The binder covers a largely basic surface of a NUDIX hydrolase, where helices and loops present arginines and lysines among small and polar residues. It is a 63-residue minibinder whose first two helices face the target. Every structure and every effect on binding described here comes from computation, not from an experiment.

Target sequence: MSIHVIGVDAYALGWVGVELRDGQFGRAMLASTLYEIVAGSSGAAVIGVDIPLGMLPDRWRAADALAADQLGPRRSSVFRVPPRAVWQEADFTTANRVCRELTGAGLSRQSWALRPKLLEANAIWERHPGLLFEAHPEVSFREMAGEPLPYAKKTWTGQARRRELLAKHGIVLPDNLGPAGQAPPDDILDAAAVAWSAHRMATGAALSHPSPPEEINGSQIAIWY

Starting binder: KEMTPDELVNEILDIFNEQQEKLEAKGHDEKADSIVDLAKEAHDTGNKQALKEYLKQIKELLQ

In silico complex, binder last:
């Protein structure tokens, strides 16, 4: 039986997806909504998504702290996910005040900017138990390399290293990605790294932060890699 | 001895996260958010000189 997975990354115009079949590149895709990728992916065992899935009622997630610890000097790439009530507020100022009241610390406007895609992804995650899993591309690349990556993801050298890591793990990205070739290179690479972790999830090889995952109403909250 | 781009962006974010209420009280919360945003972009492109400048700027907002 072949294993079909998709890794998905958010970008300015929507979502970037990379499909793997038996751990190898199948195709890349763009969509304006995450649902389009989910609906077009009949038979996918796992869809990995580079966006937080699941919020705790009154505290920060263990997943974020553990991922940041693993990344060490690269910890700035991990957004800490505030409690559910923060994301339910309509404006940043009120949301930030609620965050401080609940946790003693605030969030940045950069984190708040994730809200539309975060809410979109979480709605699908709740409707489709067992399909969507959270991954973080920097955590996935760190696992591929066994060490921190030394080059920034938007530099030539940083992108070449990431392509090399993917290729060493069986994911060879062609030069011609069709319409998906309009996406920025780092978003394609991030989607591919997420797909790599999704494949490991589908084969039972993935690890998680935390281990075991935190649970809310039977749903597992973790970053998988 | 010299700070890396990772160390620079981490320091900027640590200052922002730890001093957010002080920055807001001084009326600098929006400026500080802008500095964080620019610092993350500079980090993504490996622009160490910009990161050094942004670190200086966020520290100045606390003065």
């Amino acid at each position: 039986m072949s294993i079909h997975v998709i890794g998905v990354d958010a970008y300015a115009l929507g979502w970037v997806g990379v499909e793997l079949r038996d751990g190898q590149f199948g195709r890349a895709m763009l969509a304006s909504t995450l649902y389009e990728i989910v609906a077009g992916s009949s038979g996918a065992a796992v869809i990995g998504v580079d966006i937080p899935l699941g919020m705790l009622p009154d505290r920060w997630r263990a997943a974020d702290a553990l991922a940041a610890d693993q990344l060490g000097p690269r910890r700035s790439s991990v957004f800490r996910v505030p409690p559910r009530a923060v994301w339910q507020e309509a404006d940043f100022t009120t949301a930030n005040r609620v965050c401080r009241e609940l946790t003693g610390a605030g969030l940045s406007r950069q984190s708040w900017a994730l809200r539309p895609k975060l809410l979109e992804a979480n709605a699908i995650w709740e409707r489709h138990p067992g399909l969507l899993f959270e991954a973080h591309p920097e955590v996935s690349f760190r696992e591929m390399a066994g060490e921190p990556l030394p080059y920034a993801k938007k530099t030539w050298t940083g992108q070449a290293r990431r392509r090399e890591l993917l290729a060493k793990h069986g994911i060879v990205l062609p030069d011609n990605l069709g319409p998906a070739g309009q996406a920025p290179p780092d978003d394609i690479l991030d989607a591919a790294a997420v797909a790599w972790s999704a494949h490991r999830m589908a084969t039972g090889a993935a690890l998680s932060h935390p281990s075991p995952p935190e649970e809310i109403n039977g749903s597992q909250i973790a970053i998988w890699y | 001895k010299e700070m890396t781009p990772d160390e620079l962006v981490n320091e900027i974010l640590d200052i922002f996260n730890e001093q957010q209420e002080k920055l807001e009280a001084k009326g600098h919360d929006e400026k500080a958010d802008s500095i964080v945003d620019l610092a993350k972009e500079a980090h993504d492109t490996g622009n160490k000189q910009a990161l050094k400048e942004y670190l200086k700027q966020i520290k100045e907002l606390l003065q």

Each variant is built on the working design, the best so far, and compared with it. All changes are in the binder, and all residues numbered above 63 belong to the target.

The first variant combines p.Gln20Lys, p.Thr45Ile and p.Gly46Val. Gln20 in helix 1 hydrogen-bonds to the backbone of target Leu107, Thr45 in helix 2 rests against Lys154, and the loop residue Gly46 grazes Ala152 and Thr155. Together the changes greatly hurt predicted binding and are dropped. No reliable pose emerges. A lost hydrogen bond or a loop strained by valine could be responsible, but neither is tested separately here.

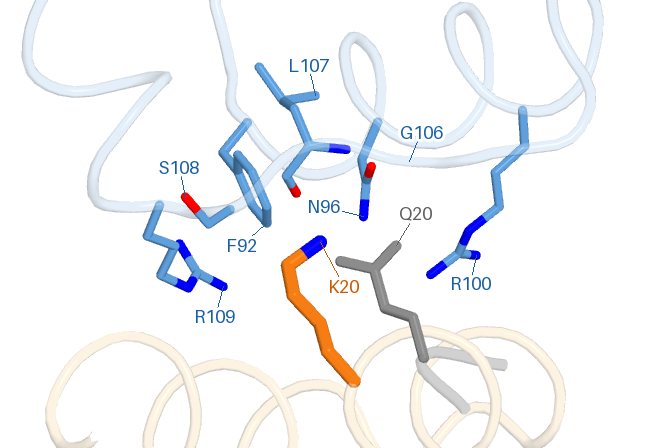
The p.Gln20Lys change is laid onto the earlier pose near target Asn96, Arg100 and Leu107, with the old side chain gray, the new one orange and target residues blue. Only one of the repeated predictions is pictured each time, with dashes for its possible hydrogen bonds; only those that persist from model to model count as bonds in the text.

Next come p.Asp33Gln, p.His43Trp and p.Thr45Leu, all in helix 2. Asp33 forms a salt bridge with target Arg109 and hydrogen-bonds to its backbone, His43 brushes Arg74, Ser76 and Ala152, and Thr45 meets Lys154. Predicted affinity is neither appreciably gained nor lost, so the working design stays. Gln33 keeps the hydrogen bond without the salt bridge, Trp43 lies against Arg74, Ser76 and Ser77, and Leu45 still meets Lys154. Binder Glu30 now pairs with Arg109 and Asn10 bonds to Ser76, which may offset the loss.

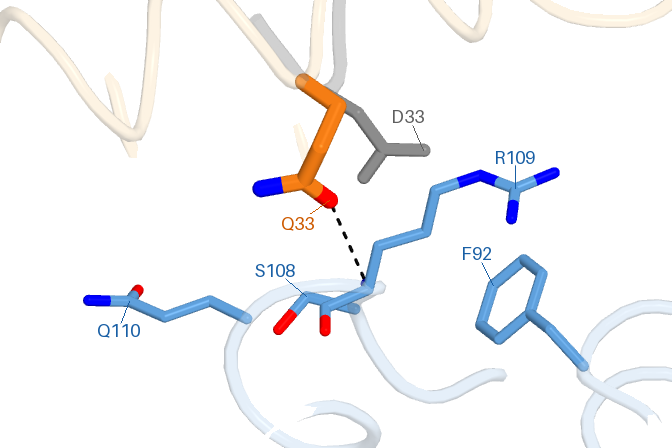
The p.Asp33Gln change is shown with target Phe92, Ser108, Arg109 and Gln110.

The single change p.Asp6Thr replaces a helix 1 aspartate that sits against target Pro73 and forms a salt bridge with Arg74. It is expected to lower affinity sharply and is not kept. The binder can no longer be placed with confidence, plausibly because neutral, branched threonine cannot supply the charge pairing that holds this end of the helix.

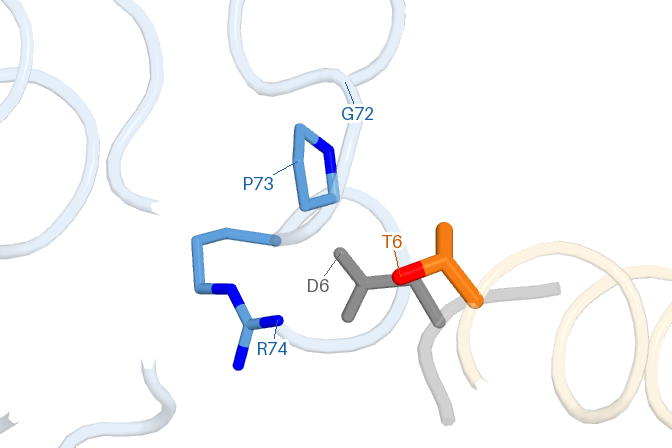
The p.Asp6Thr change appears beside target Gly72, Pro73 and Arg74.

One turn along, p.Asn10Gly removes a side chain that hydrogen-bonds to the backbone of target Pro73 and leans on Arg75. When it is applied, modelled binding weakens greatly, and the working design stands. The pose is uncertain, but glycine has no side-chain amide to offer and also tends to loosen helices.

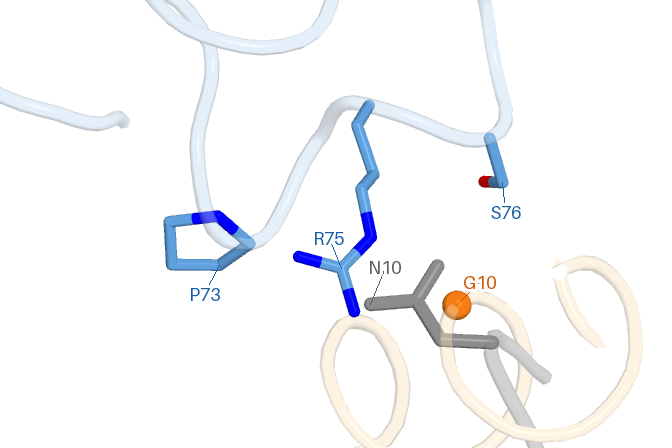
The p.Asn10Gly change is drawn with target Pro73, Arg75 and Ser76.

Further along helix 1, p.Phe16Asp, p.Glu21Asp and p.Glu24Met are made together. Phe16 contacts target Ser108, Glu21 lies against Arg100, and Glu24 forms a salt bridge with that arginine. The combination hurts predicted binding and is set aside. With no dependable pose, the likely costs are the loss of the charge at 24 and the replacement of a hydrophobic ring by a carboxylate at 16.

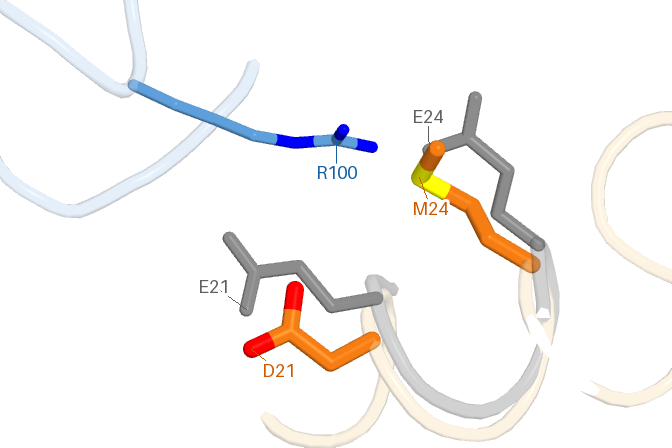
The p.Glu24Met and p.Glu21Asp changes are overlaid on the earlier pose beside target Arg100.

Another variant carries p.Gln20Lys, p.Glu21Ser and p.His43Phe. Gln20 bonds to the target's Leu107 backbone, Glu21 contacts Arg100, and His43 skims Arg74, Ser76 and Ala152. Much of the predicted affinity is lost, and none of the changes is retained. No convincing complex forms in the model. Adding a positive charge while removing a negative one near Arg100 may be unfavorable, though the phenylalanine could also contribute.

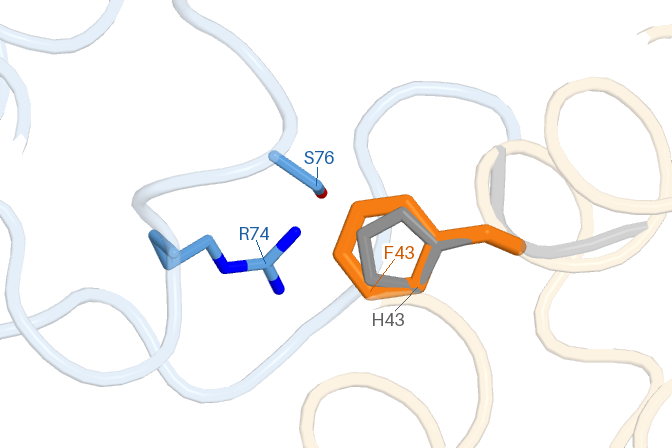
The p.His43Phe change is placed on the earlier pose near target Arg74 and Ser76.

In helix 2, p.Val36Gly removes a valine that only just reaches target Gln110. This is expected to lower affinity substantially, so valine stays. The variant has no trustworthy pose, and so faint a contact does not explain the loss. Glycine may destabilize the helix or leave a gap in the binder's own packing.

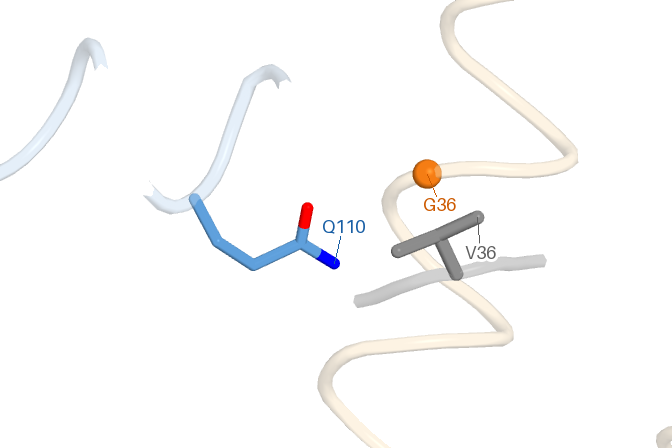
The p.Val36Gly change is shown next to target Gln110.

The changes p.Asp6Trp, p.Asn10Met and p.Glu21Leu make three helix 1 positions hydrophobic. Asp6 pairs with target Arg74, Asn10 bonds to the Pro73 backbone, and Glu21 rests on Arg100. With these applied, binding is predicted to weaken severely, and the variant is discarded. Its contacts cannot be assigned, but the result fits the single changes at 6 and 10 in suggesting that greasy bulk does not replace those polar interactions.

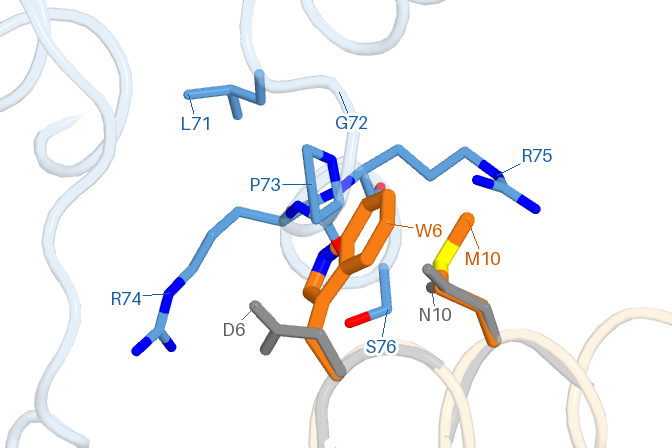
The p.Asn10Met and p.Asp6Trp changes are laid onto the earlier pose along target Leu71 to Ser76.

The next variant joins p.Phe16Met, p.Gln20Lys and p.Lys52Glu. Phe16 lies against target Ser108, Gln20 bonds to the Leu107 backbone, and Lys52 in helix 3 has no lasting target contact. The set helps predicted binding, and all three changes enter the working design. Neither Met16 nor Glu52 touches the target steadily, and Lys20 only grazes Asn96, Arg100 and Leu107. Binder Asp14 loses its salt bridge to Arg75, and Asp33 its bond to the Arg109 backbone. These contacts do not explain the gain. Methionine may fit better within the binder, or Glu52 may improve its overall charge against a basic surface.

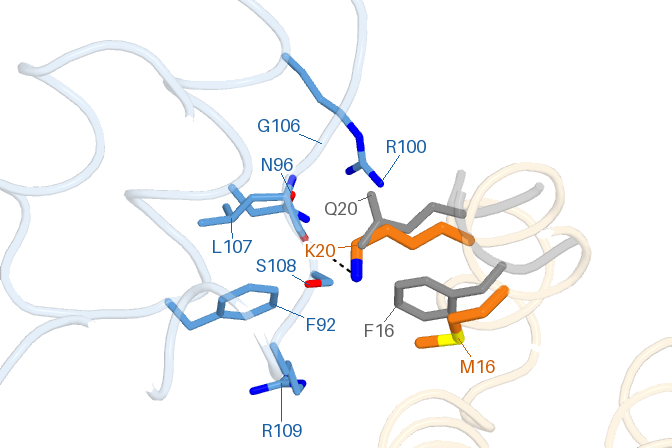
The p.Gln20Lys and p.Phe16Met changes appear with target Asn96, Arg100, Leu107 and Ser108.

On this background come p.Leu13Ile, p.Glu21Asp and p.Asp44His. Leu13 sits against target Ser76, Glu21 currently has no steady partner, and Asp44 rests on Lys154 with a hydrogen bond between their backbones. Computed affinity falls steeply as a result, leaving the working design as it is. No pose is reliable. Isoleucine's branching may fit poorly against Ser76, and histidine removes a negative charge beside the target's lysines.

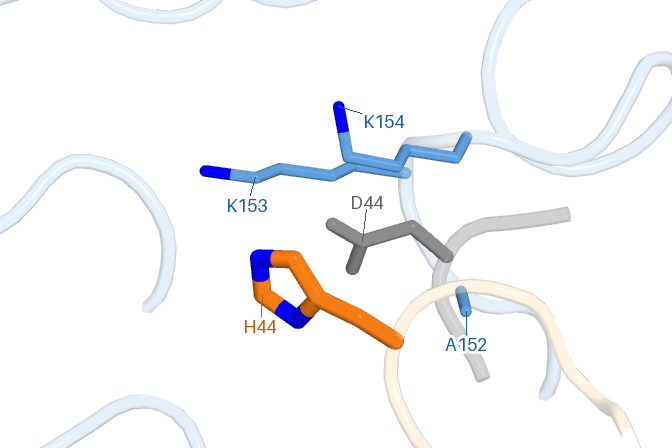
The p.Asp44His change is drawn beside target Ala152, Lys153 and Lys154.

The change p.Lys20Gln returns glutamine to the position where lysine lightly touches target Asn96, Arg100 and Leu107. It is expected to raise affinity greatly and joins Met16 and Glu52 in the working design. Gln20 hydrogen-bonds to Asn96, Arg100 and the Leu107 backbone, while binder Lys40 gains a bond to the Ser76 backbone. The amide probably suits this site because it both donates and accepts hydrogen bonds, whereas lysine only donates and brings positive charge near Arg100. The earlier gain therefore seems to arise despite Lys20.

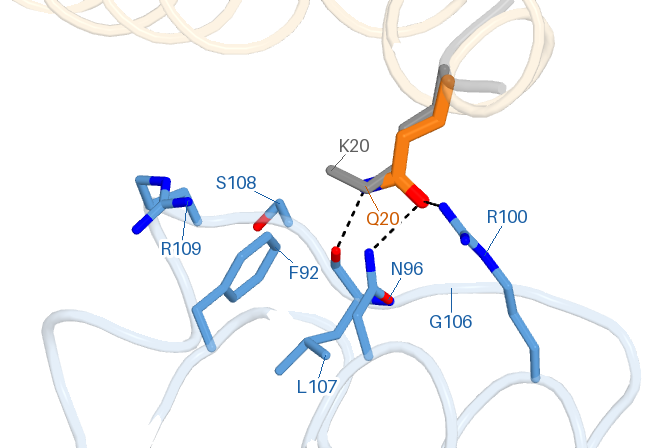
The p.Lys20Gln change is shown among target Phe92, Asn96, Arg100 and Leu107.

Made alone, p.His43Phe replaces a histidine that now hydrogen-bonds to target Arg74. When it is applied, binding is predicted to weaken greatly, so histidine remains. Phe43 merely brushes Arg74, Ser76 and Ala152, and the bond from binder Lys40 to Ser76 disappears. A ring without polar atoms seems to suit this spot poorly. Tryptophan, tolerated earlier alongside other changes, has a ring nitrogen and may compensate through broader packing.

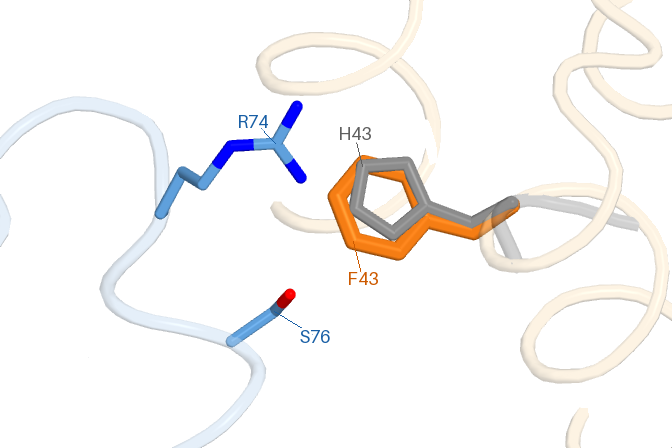
The p.His43Phe change appears with target Arg74 and Ser76.

A further variant combines p.Glu24Phe, p.Lys40Glu and p.Asp44Pro. Glu24 pairs with target Arg100, Lys40 bonds to the Ser76 backbone and lies along Gln110, and Asp44 contacts Lys153 and Lys154, bonding backbone to backbone with the latter. The combination badly hurts modelled binding and is dropped. The binder has no well-defined placement. Proline probably distorts helix 2, and the other two changes remove polar interactions, so the blame cannot be apportioned.

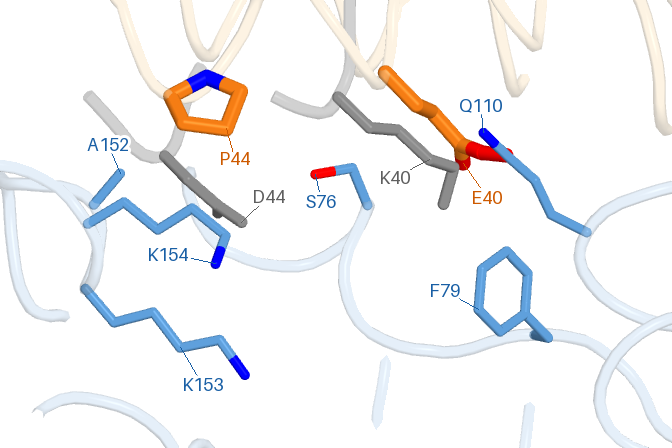
The p.Asp44Pro and p.Lys40Glu changes are shown with target Ser76, Gln110, Lys153 and Lys154.

The changes p.Glu21Tyr, p.Glu24Thr and p.His43Phe replace both glutamates that now form salt bridges with target Arg100, along with the histidine bonded to Arg74. A large share of predicted affinity is lost, and the working design is unchanged. No pose is dependable. Leaving Arg100 without acidic partners may matter, but p.His43Phe is very costly alone and could account for the result.

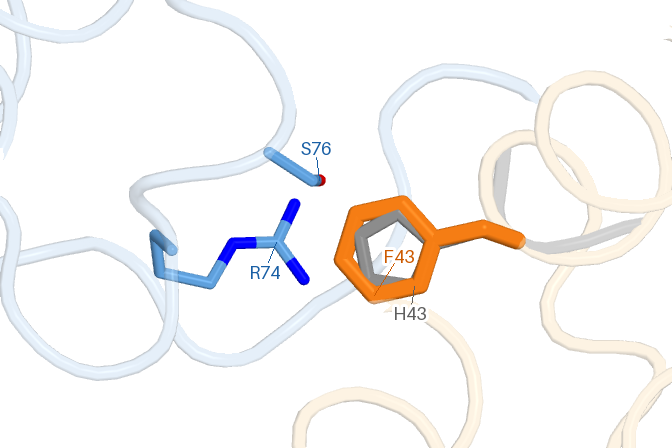
The p.His43Phe change is superimposed on the earlier pose beside target Arg74 and Ser76.

In helix 2, p.Lys40Glu, p.Asp44Glu and p.Thr45Glu add negative charge overall. Lys40 engages target Ser76 and Gln110, Asp44 meets Lys153 and Lys154, and Thr45 leans on Lys154. The set is expected to lower affinity and is not adopted. Glu44 keeps the backbone bond and gains a salt bridge to Lys153, but comes close to the like charge of target Asp186. Glu40 loses the Ser76 bond and only skims Phe79 and Gln110, while Glu45 grazes Ala152, Lys154 and Thr155. The lost contacts and the repulsion probably outweigh the new pairing.

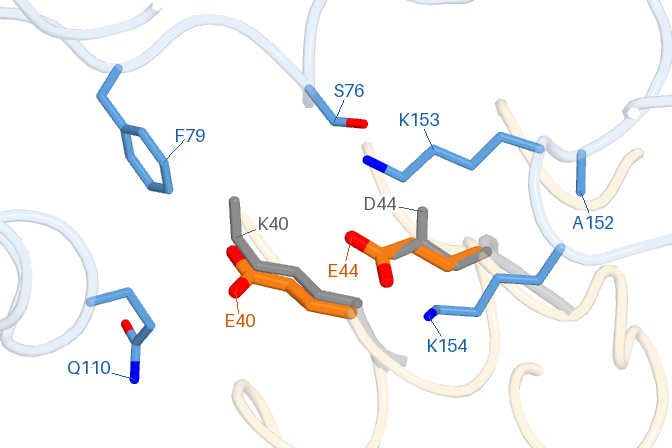
The p.Asp44Glu and p.Lys40Glu changes are drawn with target Ser76, Phe79, Gln110, Lys153 and Lys154.

The best design overall differs from the start by p.Phe16Met and p.Lys52Glu, whose separate effects are unknown. It is predicted to bind far better than the starting binder, with a confidently modelled interface.

Final binder: KEMTPDELVNEILDIMNEQQEKLEAKGHDEKADSIVDLAKEAHDTGNKQALEEYLKQIKELLQ

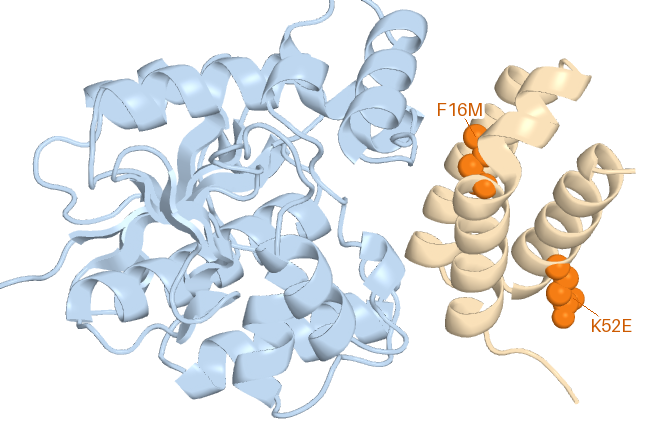
The whole final complex shows the target in pale blue and the binder in pale orange, with side chains that differ from the start as orange spheres.

The predictions favor a mostly polar binding face on two intact helices. Helix 1 does best with an acid at 6 for target Arg74, an amide at 10 for the Pro73 backbone, leucine at 13 against Ser76, glutamine at 20 for Asn96, Arg100 and Leu107, and glutamates at 21 and 24 for Arg100. On helix 2, Asp33 pairs with Arg109, although glutamine appears tolerable there. Val36 and Asp37 meet Gln110, Lys40 reaches the Ser76 backbone, His43 bonds to Arg74, and Asp44 and Thr45 sit against the Lys154 loop. Single changes support the choices at 6, 10, 20, 36 and 43, while the rest depend on modelled contacts or combined changes. Met16 and Glu52 are favored as a pair despite making no steady target contact.

The predictions disfavor glycine at 10 or 36, loss of the acid at 6, lysine at 20, phenylalanine at 43 and probably proline at 44. Although the target surface is basic, they also argue against adding acids at the expense of existing hydrogen bonds and packing.